# Designing a minibinder against a DUF4160 domain-containing protein

The target is a DUF4160 domain-containing protein from Pseudomonadota.

Target sequence: MATLVRHGANRIVIYSEDHRPSHVHVVGPEHAAVFLLNCNGDPLSHGPVEIRENHGFKGKDLVPIVALIEANLEKLCAEWRRVHGDY

Starting binder sequence: PSEAKELMKEFEKEFEEIFEALDAMMERMEEEEKEAKGKGGGGKKRKKSEKMQRIMISMLNFILKMYKKMRKKIEAAMAAA

All structures and binding effects here are computed estimates, which only experiments could confirm.

## Around the target's helices

What happens when the binder takes E32A and K68G?

Predicted affinity is about the same, so the starting design stays. Position 32 has no steady target contact either way, while Gly68 gives up the packing and salt bridge that Lys68 makes with target Glu70. That charge pair may therefore be dispensable.

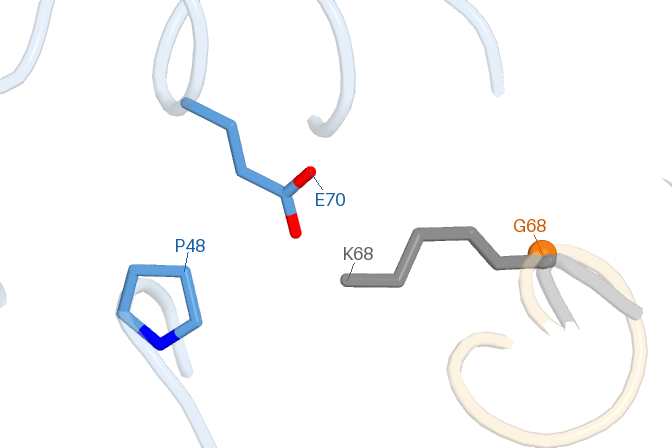
K68G near target Pro48 and Glu70, with the old side chain gray, the new one orange and target residues blue. The close-ups each come from a single predicted structure, whose polar contacts are dashed; the text counts only contacts that most of the models share.

How does the binder fare with M26L, L64F and Y67H?

Predicted binding is weaker, and the trio is dropped. Leu26, like methionine, only grazes the target. Phe64 adds target Leu62 and Val66 to its contacts with Ile51 and Val63, but binder Leu60 loses Leu62, and His67 touches Val63 less than tyrosine does. Crowding is possible, though no single substitution can be blamed.

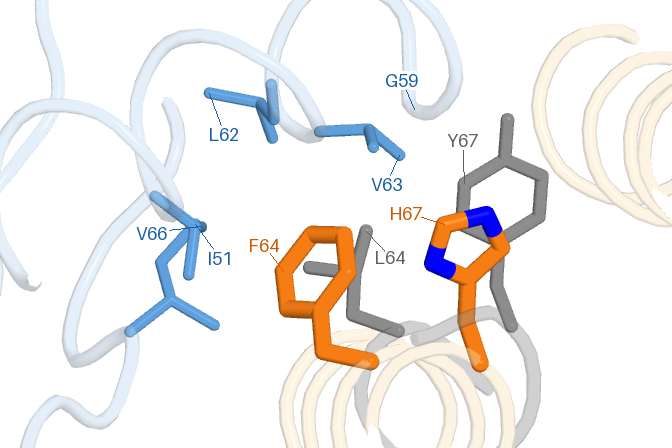
L64F and Y67H with target Ile51, Leu62, Val63 and Val66.

What does D23E do in the binder's first helix?

It is computed to be unfavorable. Asp23 rests against target Lys58 and hydrogen-bonds to the Gly59 backbone, whereas the glutamate variant has no reliable placement. The charge is unchanged, which suggests that side-chain length matters here.

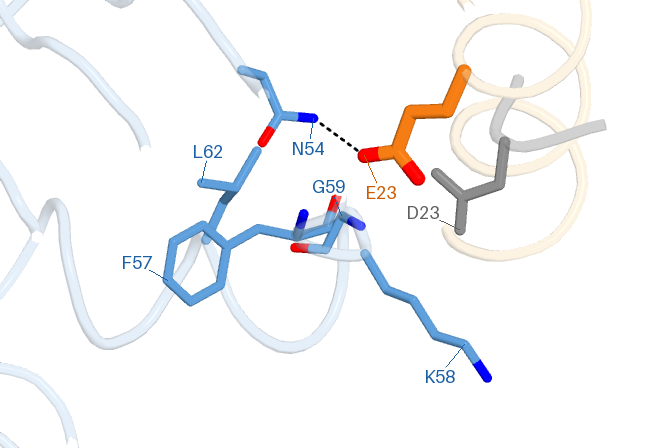
D23E near target Phe57, Lys58 and Gly59.

And F19W together with E30T?

The pair comes out about level in the prediction and is not kept. Trp19 covers target Gly59, Lys60 and Val63 just as phenylalanine does, and Thr30 loses only a faint touch on target Asn54. The larger ring seems to fit without reaching anything new.

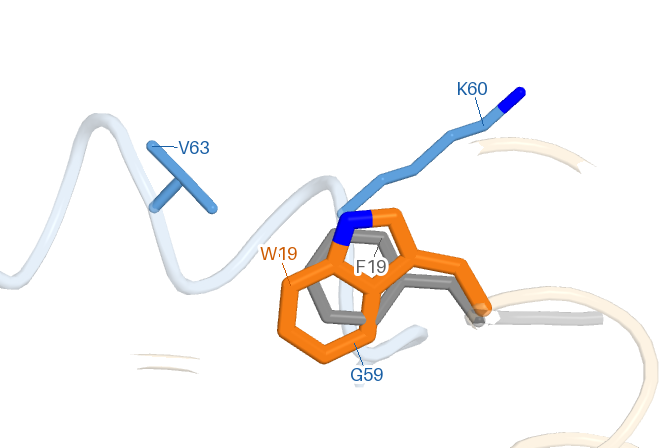
F19W with target Gly59, Lys60 and Val63.

Where do D23M and K68V leave the design?

They come out behind in the prediction. Met23 lacks aspartate's hydrogen bond to target Gly59, and Val68 trades the Glu70 salt bridge for packing on target Val63 and Val66. The binder shifts, pulling its Phe19 off target Lys60 and Val63. Since losing Lys68 is tolerated in the first step, position 23 is the likelier cause.

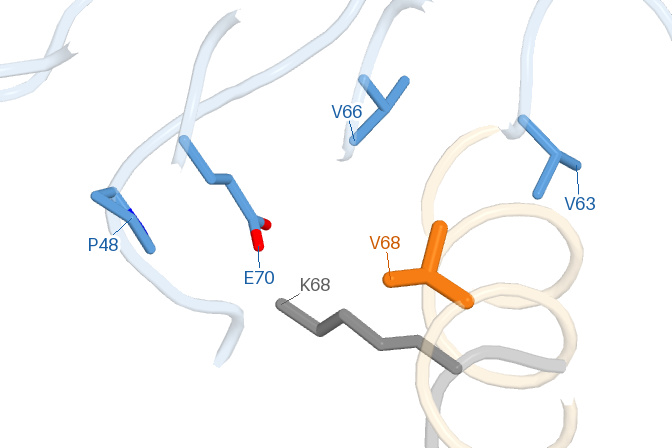
K68V with target Val63, Val66 and Glu70.

## The target's lysines and neighboring strand

What is the effect of E16D in the binder's first helix?

Predicted affinity is higher, and this becomes the best design so far. Asp16 keeps glutamate's salt bridge with target Lys60 and also packs against that lysine. The shorter acid may hold its partner more snugly.

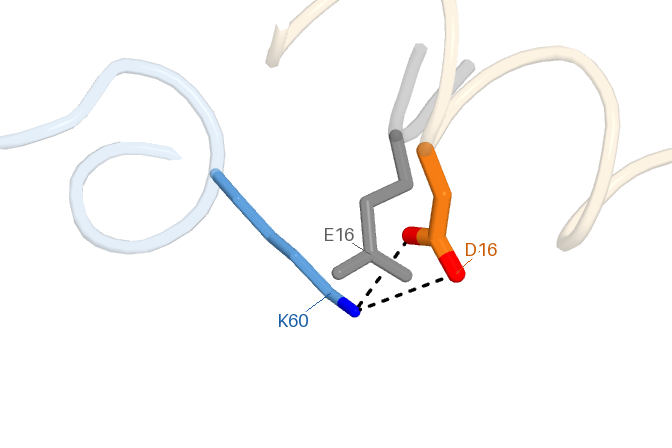
E16D beside target Lys60.

What about D16V at the same position?

Predicted affinity is lower than with aspartate, which stays. Valine makes no lasting target contact, so both the packing and the salt bridge with target Lys60 disappear. This supports a role for the negative charge.

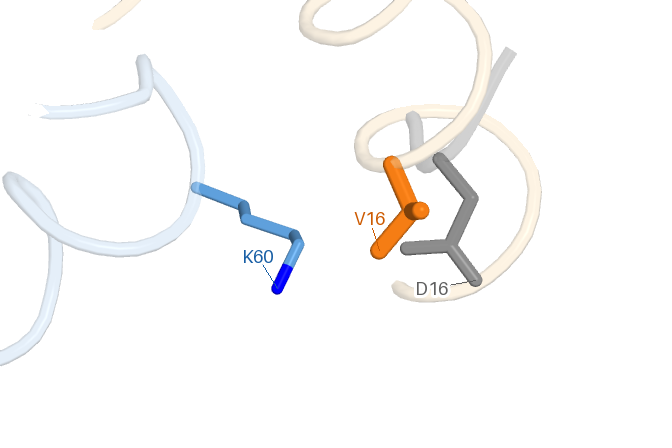
D16V beside target Lys60.

How do D16Y and N61Y perform together?

Predicted binding is much weaker, and the variant cannot be placed with confidence. The pair removes the acid facing target Lys60 along with Asn61, which sits in the binder's second helix and hydrogen-bonds to the backbone of target Ile51. Either loss could contribute.

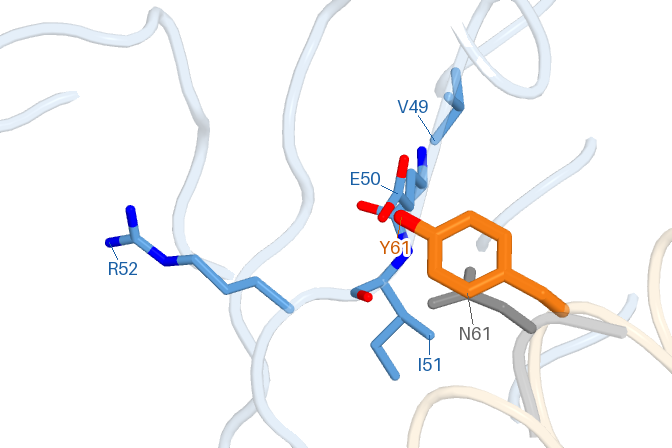
N61Y laid onto the earlier design's pose, near target Glu50 and Ile51.

What follows from E27Q?

Predicted affinity hardly moves, and Glu27 is retained. In the best design so far it forms a salt bridge with target Lys58, which neutral glutamine gives up. Apparently salt bridges are not equally valuable.

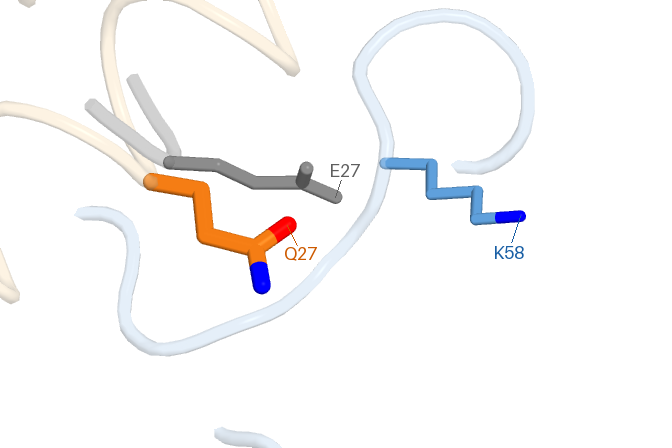
E27Q beside target Lys58.

What does N61M do by itself?

It is computed to be strongly unfavorable. Methionine still lies against target Glu50 and Ile51, but cannot reproduce asparagine's hydrogen bond to the Ile51 backbone. Binder Lys68 also loses its packing on target Glu70. The strand's backbone seems to need a polar partner that packing cannot replace.

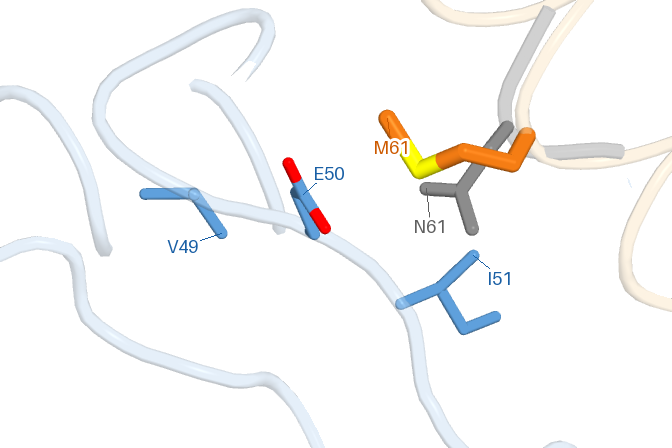
N61M with target Val49, Glu50 and Ile51.

How does the combination of N61F, L64F and K65S rank?

It comes out far behind in the prediction, with no trustworthy pose. It replaces Asn61, the Leu64 that sits on target Leu62 and Val63, and the Lys65 that hydrogen-bonds to the target His46 backbone. Given the previous step, losing asparagine could be explanation enough.

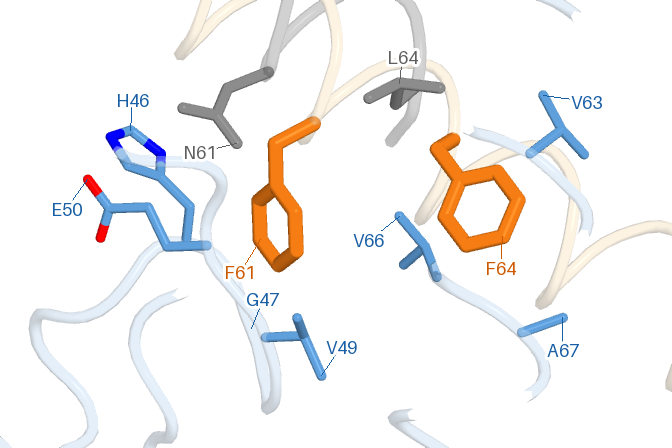
N61F and L64F near target His46, Glu50, Val63 and Val66.

## The patch around target Val63 and the adjoining loop

What happens with L64Y alone?

Predicted binding is weaker, so leucine stays. Tyrosine keeps target Val63, reaches Val66 and hydrogen-bonds to Glu70, but both it and binder Leu60 lose target Leu62. The new hydrogen bond probably fails to make up for a poorer nonpolar fit.

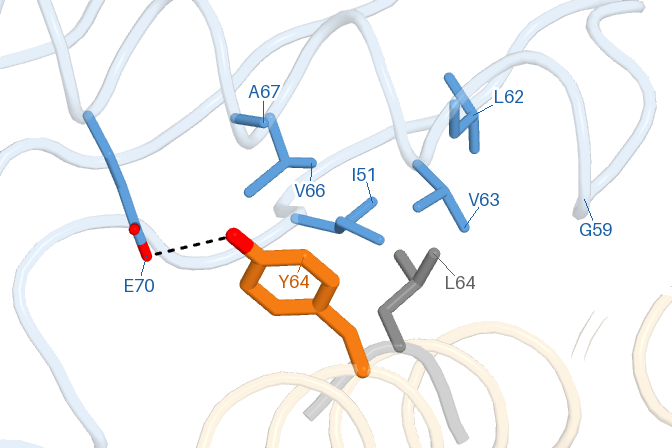
L64Y with target Leu62, Val63, Val66 and Glu70.

And if the binder takes D16L, L60Y and L64F?

Predicted affinity is lower. Leu16 touches target Lys60 without a salt bridge. Where binder Leu60 packs against target Ile51, Asn54 and Leu62, tyrosine only brushes Ile51 and Gly59. Phe64 gains target Val66, but that seemingly cannot offset the losses.

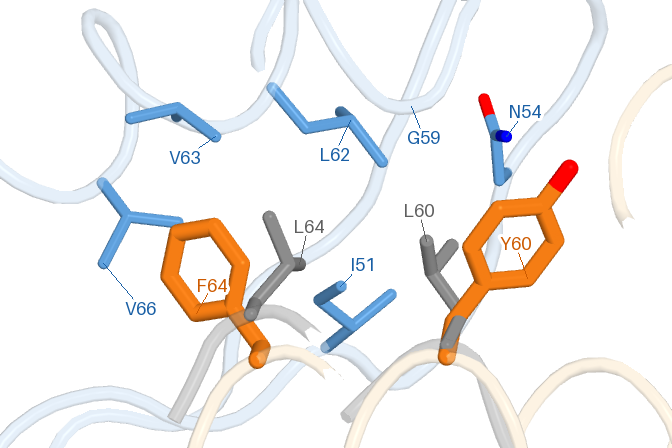
L60Y and L64F with target Ile51, Asn54, Leu62 and Val66.

What comes of F19H with E30K?

The pair is computed to be highly unfavorable, and its placement is uncertain. Glu30 only skims target Gly56, while Phe19 covers target Gly59, Lys60 and Val63. The smaller, more polar histidine is thus the main suspect, although the charge reversal could also matter.

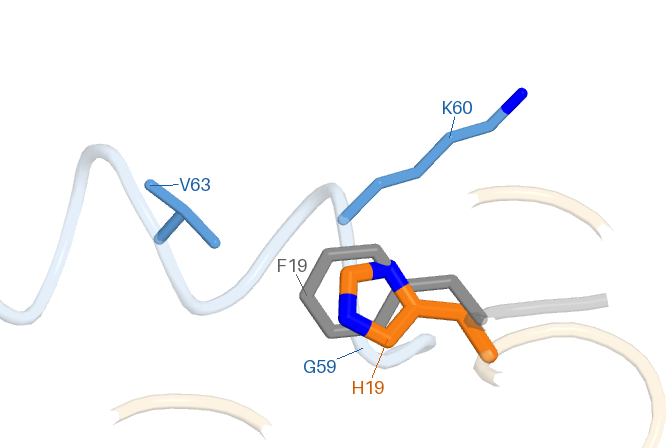
F19H near target Gly59, Lys60 and Val63.

How do D23M and E27D fare?

Predicted binding is far weaker, with no dependable pose. Both original acids contact target Lys58, and Asp23 also bonds to the Gly59 backbone. Because E27Q is tolerated and every replacement of Asp23 falls behind, methionine is probably the larger problem.

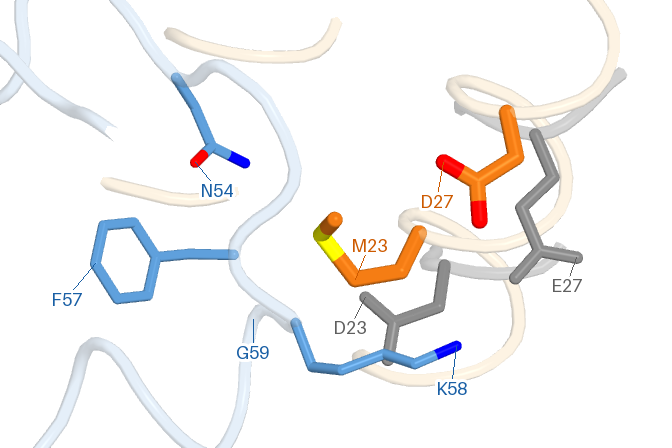
D23M and E27D laid onto the earlier design's pose, near target Lys58 and Gly59.

## The target's loops and strand

What do Q53K, K65R and Y67H do in the binder's second helix?

They come out ahead in the prediction, and all three join Asp16 in the best design so far. Position 53 stays off the target, His67 packs on target Val63 as tyrosine does, and Arg65 keeps target His46 but loses lysine's backbone hydrogen bond. Binder Glu27 also loses its salt bridge. These contacts do not explain the gain.

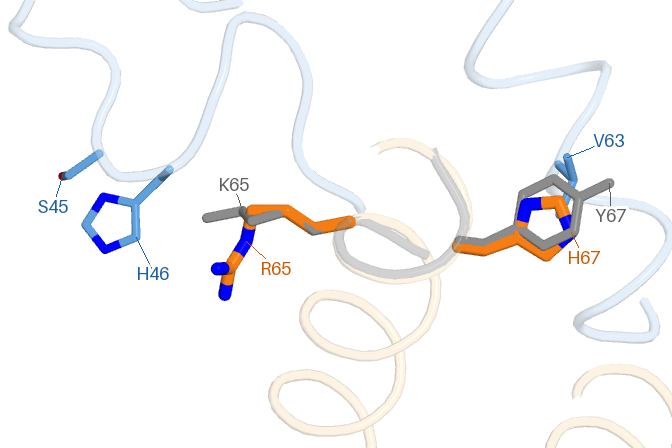
K65R and Y67H with target His46 and Val63.

What is the result of L60K, N61Q and L64F?

Predicted affinity is much lower, and no convincing pose emerges. The set puts a charge where leucine meets target Ile51 and Leu62, lengthens the amide that bonds to the Ile51 backbone, and enlarges the residue facing target Val63. Any of these could disrupt the fit.

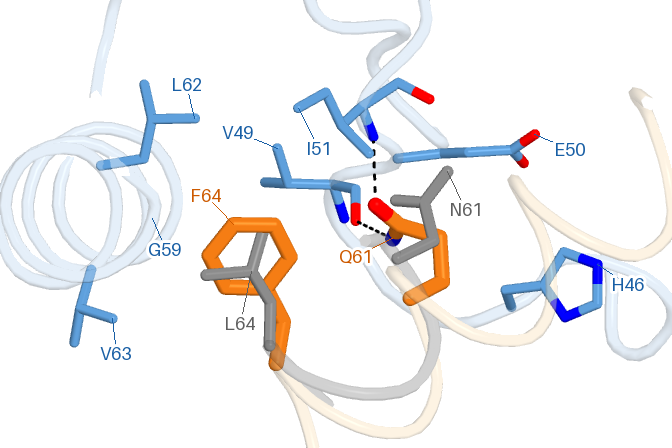
N61Q and L64F near target Glu50, Ile51, Leu62 and Val63.

What about E30Y with I57W?

Predicted binding is essentially unchanged, and neither is adopted. Tyr30 hydrogen-bonds to the target Asn54 backbone, where glutamate makes no steady contact. Trp57 keeps isoleucine's packing on target Arg52 and Glu53, adds Asn54 and bonds to the Arg52 backbone. Extra contacts alone evidently do not guarantee a gain.

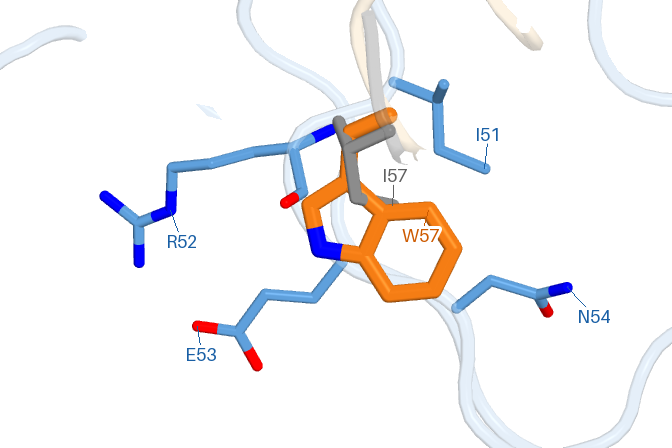
I57W with target Arg52, Glu53 and Asn54.

How does the design respond to M26R and S49F?

Predicted affinity is higher, and both are kept. Met26 merely grazes target Asn54, whereas Arg26 lies against target Gly56 and hydrogen-bonds to the Phe57 backbone. Binder Ile57 also picks up target Ile51. Position 49 stays off the target, making arginine's long, polar reach the likelier source, though it is not tested alone.

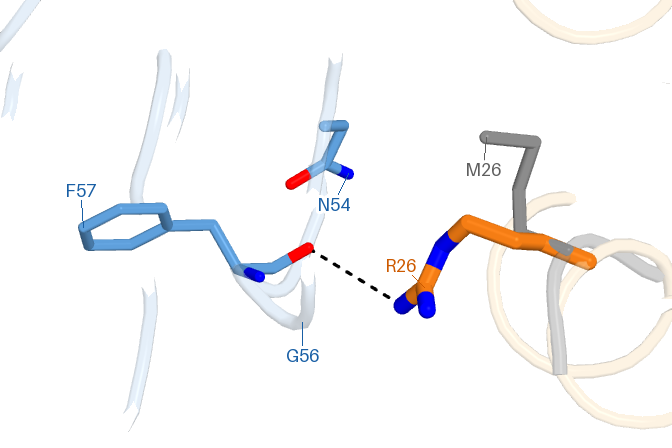
M26R with target Asn54, Gly56 and Phe57.

## What this target wants from a binder

The best design overall carries E16D, M26R, S49F, Q53K, K65R and Y67H. Its predicted binding is much stronger than that of the starting design, and its interface is modelled with confidence.

Final binder sequence: PSEAKELMKEFEKEFDEIFEALDAMRERMEEEEKEAKGKGGGGKKRKKFEKMKRIMISMLNFILRMHKKMRKKIEAAMAAA

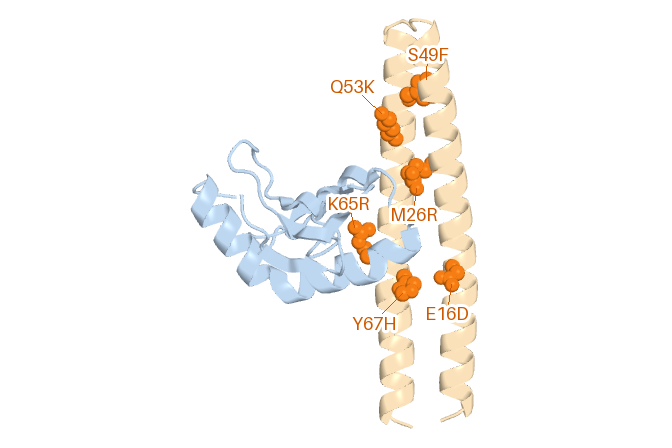
The final complex, with the target pale blue, the binder pale orange and side chains that differ from the start as orange spheres.

The predictions favor polar side chains that meet the target's backbone: binder Asn61 at Ile51, Asp23 at Gly59 and probably Arg26 at Phe57. They also favor nonpolar cover for target Ile51, Leu62 and Val63, supplied by binder Ile57, Leu60, Leu64 and a large aromatic such as Phe19.

At the edges, the predictions prefer aspartate at binder position 16, although its contact with target Lys60 is not a steady feature of the final model. Binder Arg65 and His67 rest on target His46 and Val63, with their individual value unresolved. The salt bridges from binder positions 27 and 68 appear optional.

The changes to avoid, by these predictions, are replacing binder Asp23 or Asn61, even with a close relative, and putting a nonpolar residue at position 16. Aromatics at 60 or 64, lysine at 60 and histidine at 19 also appear only in designs that fall behind, though mostly alongside other substitutions.